# Nanobody design against a Streptomyces acyl carrier protein

The starting design is a 124-residue nanobody (VHH) that lies across a helical face of a Streptomyces acyl carrier protein and reaches its N-terminal strand. All structures and binding effects described here are computed predictions, not measurements.

Target sequence: MSEITVTTGSQTLDKEELRLLVADILDLDPAEVTDEAHFVDDLDVDSLMALEIAVRLEREYEVKLAEPELASVTSLQSTHALLQDKLQEKA

Starting nanobody: QVQLQESGGGLVQAGDSLRLSCAASGRTSSISVMGWFRQAPGKEREFVAGIKRFLGTTHYADFVKGRFTISRDNVKNTVYLQMNSLKPEDTAVYYCAAEAYDLSRGGGGLYDYWGQGTQVTVSS

In silico complex, binder last:
Amino acid sequence: MSEITVTTGSQTLDKEELRLLVADILDLDPAEVTDEAHFVDDLDVDSLMALEIAVRLEREYEVKLAEPELASVTSLQSTHALLQDKLQEKA
Amino acid sequence: QVQLQESGGGLVQAGDSLRLSCAASGRTSSISVMGWFRQAPGKEREFVAGIKRFLGTTHYADFVKGRFTISRDNVKNTVYLQMNSLKPEDTAVYYCAAEAYDLSRGGGGLYDYWGQGTQVTVSS
């Protein structure tokens, strides 16, 4: 039976990687996903896209986003802050 | 959709170090995990090391025993395998591999993209 050594730690979440992830889901240029751009109002995110963002975030960052927390998934900046808080809770 | 190109292989002496690189291109934003596998002649391909792109957590096979280190460069879409204290049994073709996110397939443990491999030969 093989053992796999896992290294985990409290790290600052890379906002630029998050920008690329969001831009990919939305099929946008990363430059269009500015820190303050509102997903719904500025980037035309609809309910299916919003779900896709949430599912991808939960998968890639290994977090669970409760219904009240989903209200913070509205811009790159607010999403980054939410995920940073969630990851620090696990530290 | 994603292309992987390894570099850095070669012939070295036991105890030497090598650093392998793997540059990803194409739709790299879909990549969730990158890793290294190796295949020695007559053996099955085996996992060496992996790194989760967004969390940065790393995983190593037991035979690594702290000799190898995987790392990534966020800007260049490149992962590295630093191999120290090389042994003749480390002789193999080393493959870069990547797992892409795919909502329809679930996920986890499936490496969808593979490089062509780079030869590492460690002489005694």

Numbering is sequential along each chain, with no antibody numbering scheme. In the nanobody's CDR1, R27 and S29 engage target D24, and S32 hydrogen-bonds to target E60. In CDR2, F54 rests against target E17, L21, E60 and Y61, and L55 against target Y61, E62 and L87. Nanobody K52 forms a salt bridge with target E62, while R53 and framework R72 pair with target E17.

The backbones of nanobody T58, Y60 and D62 hydrogen-bond along the target's N-terminal segment. In CDR3, Y101 lies against target R56 and R59, and E99 pairs with R59.

Every substitution is in the nanobody. Each mutant is compared with the parent, the best design up to that point.

## 1. L55F, T57L and Y101W

Together, L55F, T57L and Y101W are computed to be unfavorable, and the starting design remains the parent. In the parent, L55 sits against target Y61, E62 and L87, Y101 covers target R56 and R59, and T57 only grazes target T7. The mutant cannot be placed reliably on the target. Larger side chains may crowd the interface, but no single substitution can be blamed.

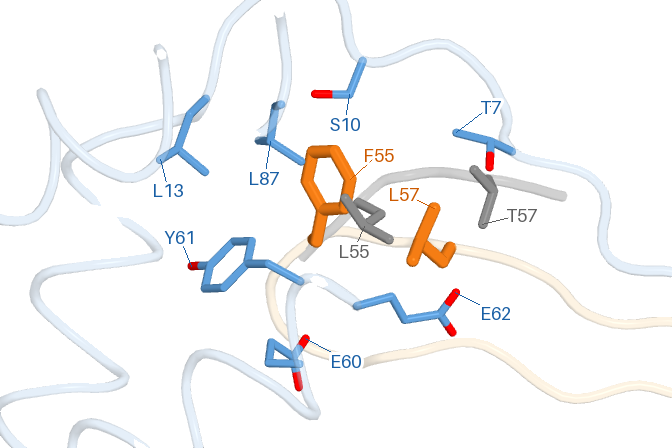
L55F and T57L near target T7, Y61, E62 and L87, with old side chains in gray, new ones in orange and target residues in blue. The close-ups each come from a single predicted structure, whose polar contacts are dashed; only those that persist from model to model count as bonds in the text.

## 2. S30R, Y101F and G106E

The combination of S30R, Y101F and G106E is computed to be favorable and becomes the parent. R30 turns a marginal contact into a salt bridge with target D24. F101 keeps tyrosine's place against target R56 and R59 without the hydroxyl, and E106, like the glycine, hardly reaches R59.

Elsewhere in CDR3, D102 and R105 gain backbone hydrogen bonds to target R59, and L103 meets target V55. A better-seated loop may explain the gain, though this mutant cannot separate the substitutions.

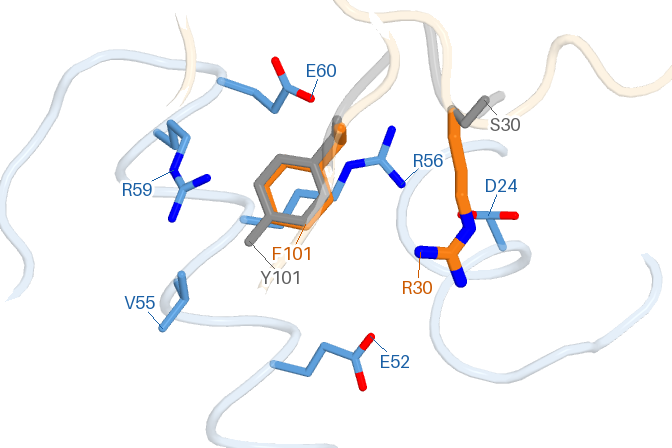
Y101F and S30R with target D24, R56, R59 and E60.

## 3. F101Q

On its own, F101Q is computed to be strongly unfavorable, so F101 stays. The parent's ring lies against target R56 and R59, whereas the mutant has no dependable binding pose. Arginine offers a flat guanidinium group and an aliphatic stem, both good partners for an aromatic ring. A flexible, polar glutamine probably cannot supply the surface that phenylalanine or tyrosine does.

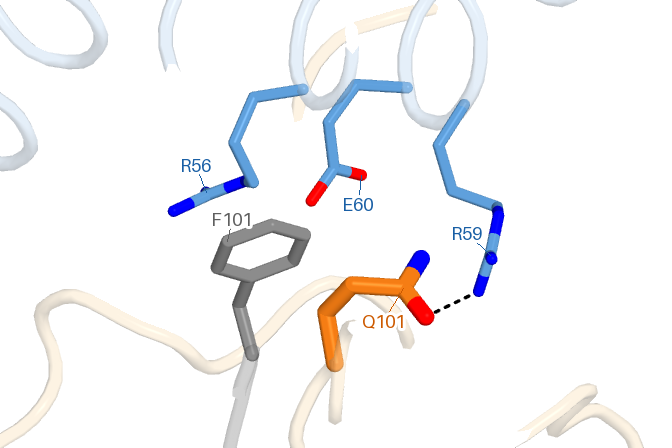
F101Q beside target R56, R59 and E60.

## 4. T58M and L103F

Pairing T58M with L103F is computed to be favorable, and both are carried forward. In CDR3, L103 touches target V55, and the larger F103 extends that contact to target E52. In CDR2, T58 has no persistent contact in this parent, and M58 only brushes target T5 through T8. Broader coverage of the helix by the ring is a plausible explanation, but it is not isolated here.

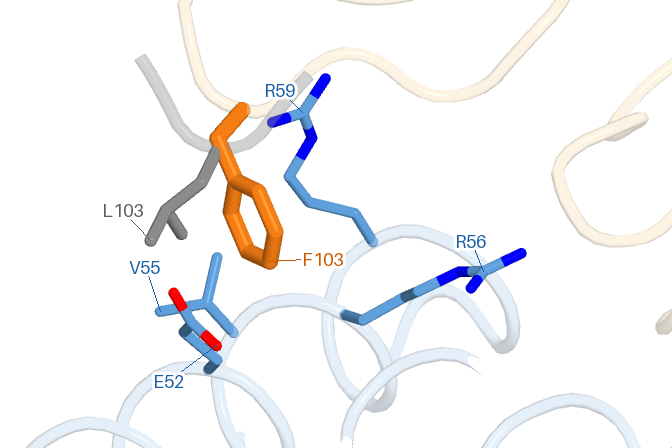
L103F with target E52, V55, R56 and R59.

## 5. D102E

D102E is computed to be neutral, and the parent keeps D102. Either residue makes a backbone hydrogen bond to target R59. That bond does not depend on side-chain length, which may be why the extra methylene makes little difference.

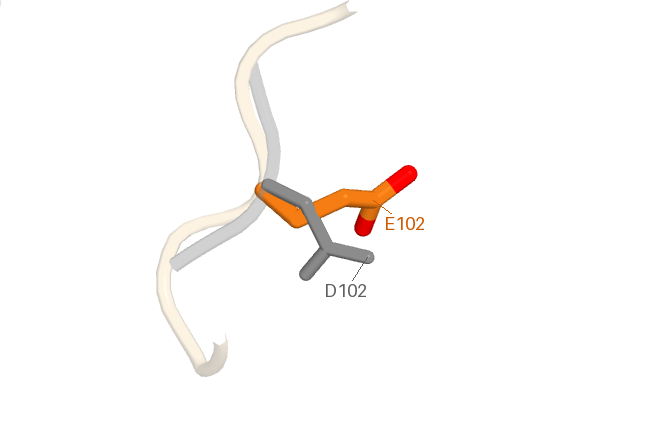
D102E, with no target residue close enough to be drawn.

## 6. S29K, S32V and K52L

The mutant carrying S29K, S32V and K52L is computed to be strongly unfavorable and is dropped. In the parent, S29 hydrogen-bonds to target D24 and, through backbone, to target R56. S32 hydrogen-bonds to target E60, and K52 pairs with target E62.

The mutant yields no trustworthy model of the complex. Valine and leucine cannot make those polar bonds, and lysine is much longer than serine, so any of the changes could contribute.

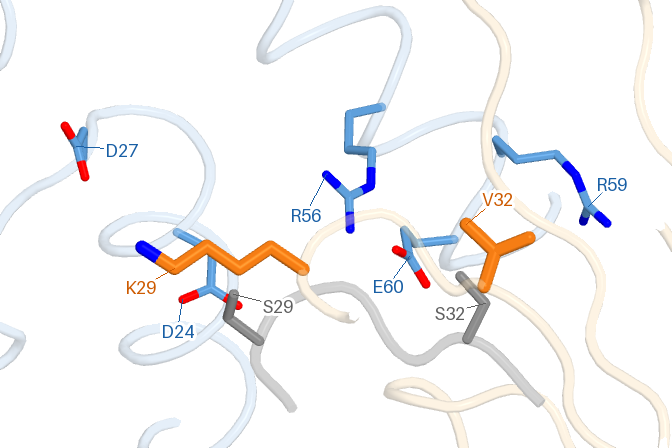
S29K and S32V near target D24, R56 and E60.

## 7. G56M

The CDR2 substitution G56M is computed to be favorable and joins the parent. G56 makes only a glancing contact with target T7, and M56 has no consistent target contact, so the contacts do not explain the gain. Replacing glycine restricts backbone freedom and might steady the loop bearing F54 and L55, but that is conjecture.

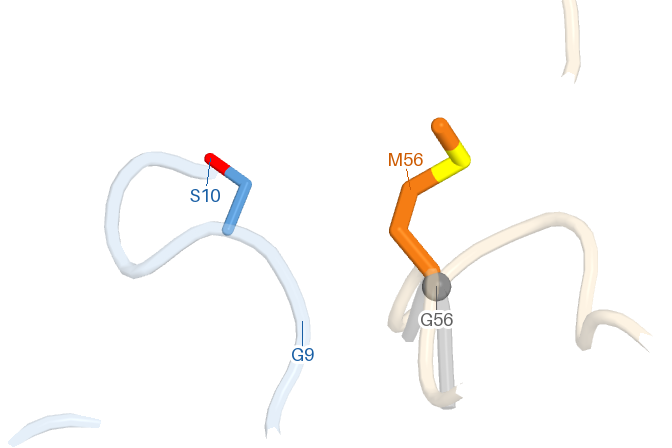
G56M near target G9 and S10.

## 8. V33T and M58Q

With V33T and M58Q, the net effect is computed to be neutral, leaving the parent unchanged. Neither residue at CDR1 position 33 holds a contact with the target. Q58 replaces methionine's light touch with hydrogen bonding to target T7, including a backbone-to-backbone bond, and nanobody L55 gains a backbone bond with target S10.

However, the framework loses the R72 salt bridge to target E17 and the N74 hydrogen bond to target D14, and nanobody D62 approaches the like-charged target E3. Gains and losses may cancel.

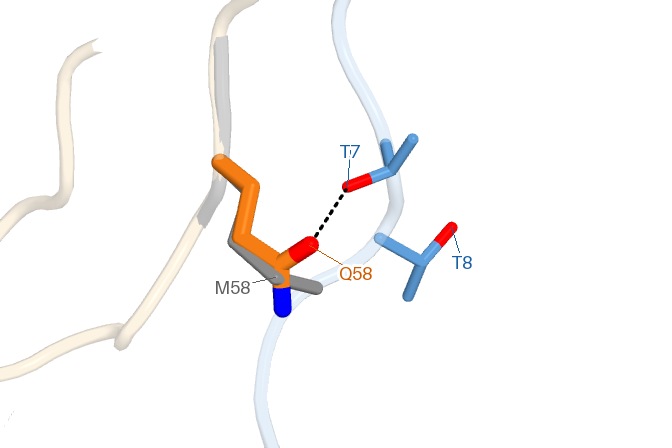
M58Q beside target T7 and T8.

## 9. R30N, F54Y and H59Y

As a set, R30N, F54Y and H59Y are computed to be unfavorable, and none is kept. N30 gives up the salt bridge to target D24, although nanobody R27 picks one up. Y54 retains phenylalanine's contacts with target E17, L21, E60 and Y61. Y59 settles against target I4 and V6, which histidine only skims, while nanobody N74 loses its bond to target D14.

The added hydroxyl at position 54 might sit poorly near L21, but the contacts identify no clear cause.

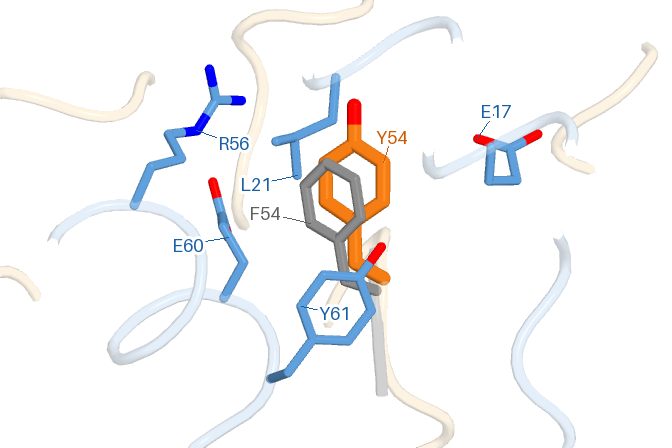
F54Y among target E17, L21, E60 and Y61.

## 10. F54V and R105M

Combining F54V with R105M is computed to be strongly unfavorable, so the parent stands. V54 still meets target E60 and Y61 but no longer reaches E17 or L21. M105 loses the backbone hydrogen bond that R105 makes to target R59.

The framework links to target E17 and D14 also disappear, while nanobody R27 gains bonds to target D24. Valine probably leaves the phenylalanine site underfilled, though loosening of CDR3 may share the blame.

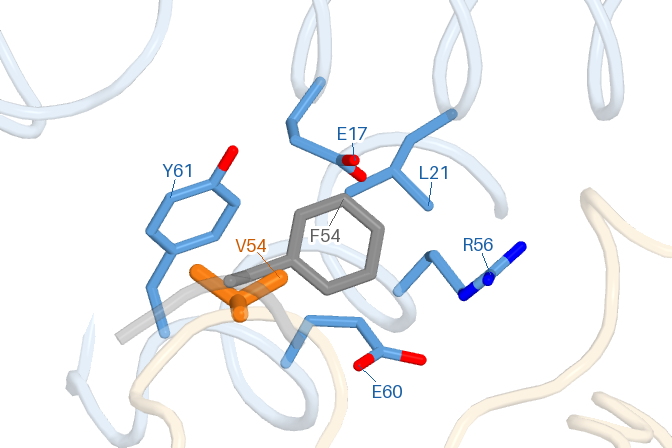
F54V with target E17, L21, E60 and Y61.

## 11. T57L and F103H

T57L plus F103H is computed to be strongly unfavorable, and neither is adopted. T57 rests on target T7 in this parent, and L57 shifts to target V6 and T8. H103 abandons phenylalanine's contacts with target E52 and V55 and merely grazes R59. The smaller, more polar ring may suit the valine surface poorly. T57L also appears in unfavorable mutant 1, so it cannot be excused.

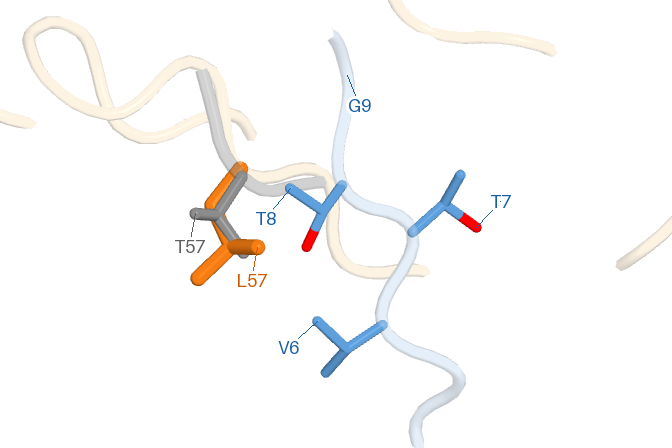
T57L alongside target V6, T7 and T8.

## 12. E106G

Restoring glycine with E106G is computed to be neutral, and E106 is retained. The glutamate has no lasting target contact, and glycine makes only a faint one with target R59. This suggests that G106E contributed little to mutant 2, although the surrounding sequence has since changed.

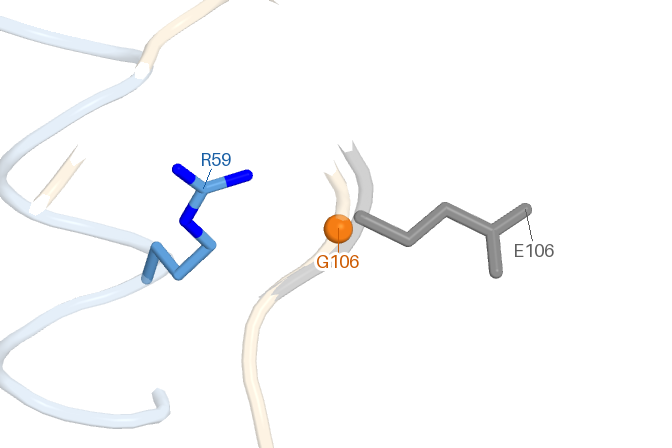
E106G near target R59.

## 13. R30L

For R30L, the effect is computed to be neutral, so R30 remains. Arginine pairs with target D24 but also lies near the positive target R56, and leucine scarcely contacts either. Nanobody R27 takes over the salt bridge to D24, and nanobody R53 adds packing against target E17. Compensation by R27 and relief of repulsion may be why this arginine is replaceable.

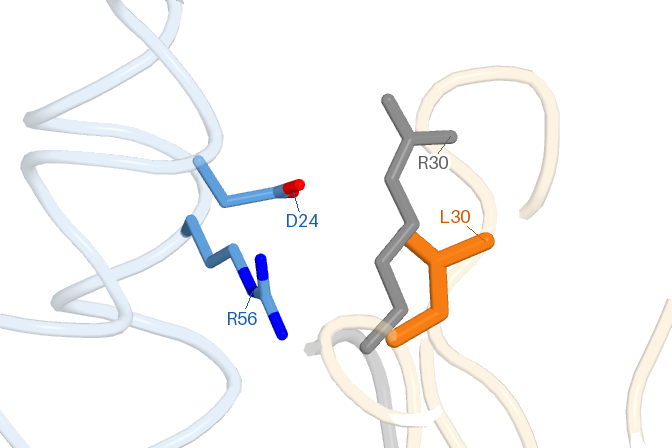
R30L with target D24 and R56.

## 14. S29H and T57Q

The pair S29H and T57Q is computed to be unfavorable and is not carried forward. H29 stays against target D24 and keeps the backbone bond to target R56, but loses serine's hydrogen bond to D24. Q57 contacts target V6 in place of T7. Nanobody F103 gains a backbone bond to target R59. The missing hydroxyl bond is a reasonable suspect, as is the shift along the strand.

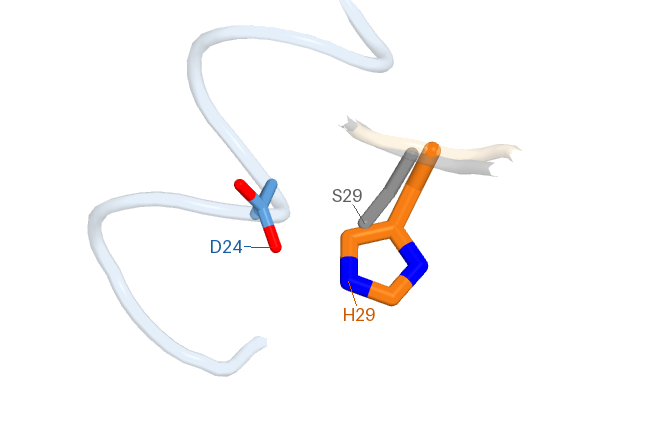
S29H beside target D24.

## 15. S29T, F103Y and R105N

Made together, S29T, F103Y and R105N are computed to be neutral, and the parent is unchanged. T29 preserves serine's interactions with target D24 and R56. Y103 still covers target E52 and V55, adding contact with R56 and a hydrogen bond to the E52 backbone. N105 keeps the backbone bond to target R59. Each replacement appears to preserve what matters: a small hydroxyl side chain, a six-membered ring and a backbone position.

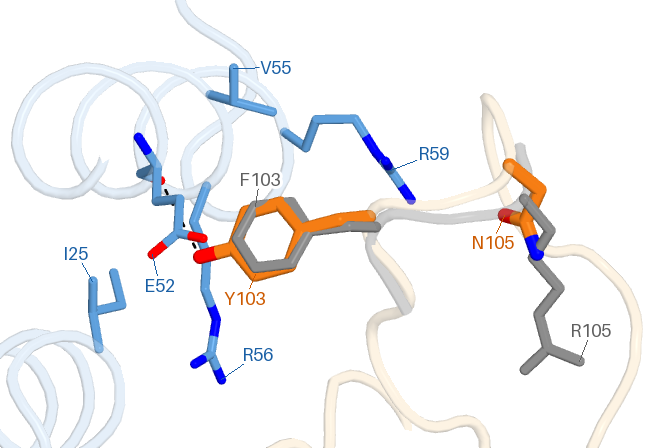
F103Y and R105N with target E52, V55, R56 and R59.

## 16. R30Y and M56Y

The double substitution R30Y and M56Y is computed to be strongly unfavorable and is discarded. Y30 loses the salt bridge and only skims target D24 and R56. Y56 brushes target T7 and D14, where methionine has no regular contact. Since R30L is tolerated, losing the arginine seems an insufficient explanation. Either bulky ring might disturb its loop, but the contacts do not settle this.

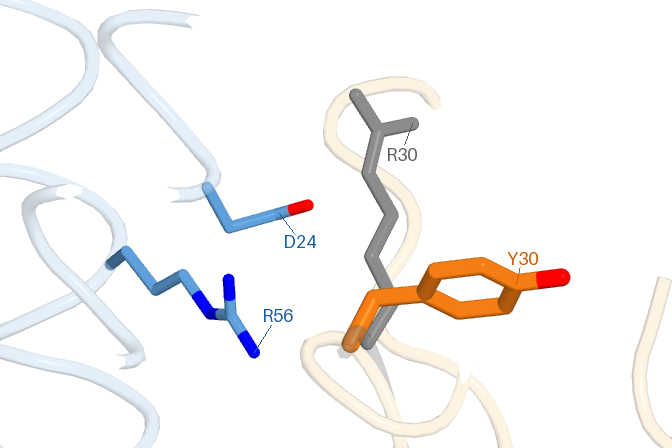
R30Y near target D24 and R56.

## The final design

The best design is mutant 7, which carries S30R, G56M, T58M, Y101F, L103F and G106E. It is computed to be much more favorable than the start, and its interface is predicted with confidence.

Final nanobody: QVQLQESGGGLVQAGDSLRLSCAASGRTSRISVMGWFRQAPGKEREFVAGIKRFLMTMHYADFVKGRFTISRDNVKNTVYLQMNSLKPEDTAVYYCAAEAFDFSREGGGLYDYWGQGTQVTVSS

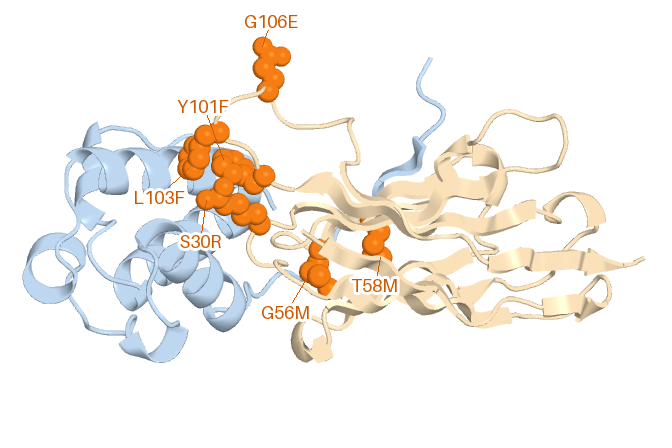
The whole final complex, with the target in pale blue, the nanobody in pale orange and side chains that differ from the start as orange spheres.

## What this target wants from a binder

The predictions favor aromatic rings against the target's helices. Nanobody F101 covers target R56, R59 and E60 and has the most direct support. F54 spans target E17, L21, E60 and Y61, with L55 alongside against Y61, E62 and L87. Position 103 suits phenylalanine or tyrosine over target E52 and V55.

Around these rings, the models favor polar partners for the target's acidic residues. These are serine or threonine at nanobody position 29 for D24, S32 for E60, K52 for E62, and R53 and R72 for E17. Backbone bonds from positions 102 and 105 hold CDR3 to target R59. Methionine is favored over glycine at 56 for unclear reasons, while positions 30, 58, 102 and 106 tolerate some change.

The clearest substitution to avoid is glutamine at 101. With less certainty, because these changes come in combinations, the predictions also argue against shrinking F54, placing histidine at 103, replacing T57, putting tyrosine at 30 or 56, and removing the polar partners at 29, 32 and 52.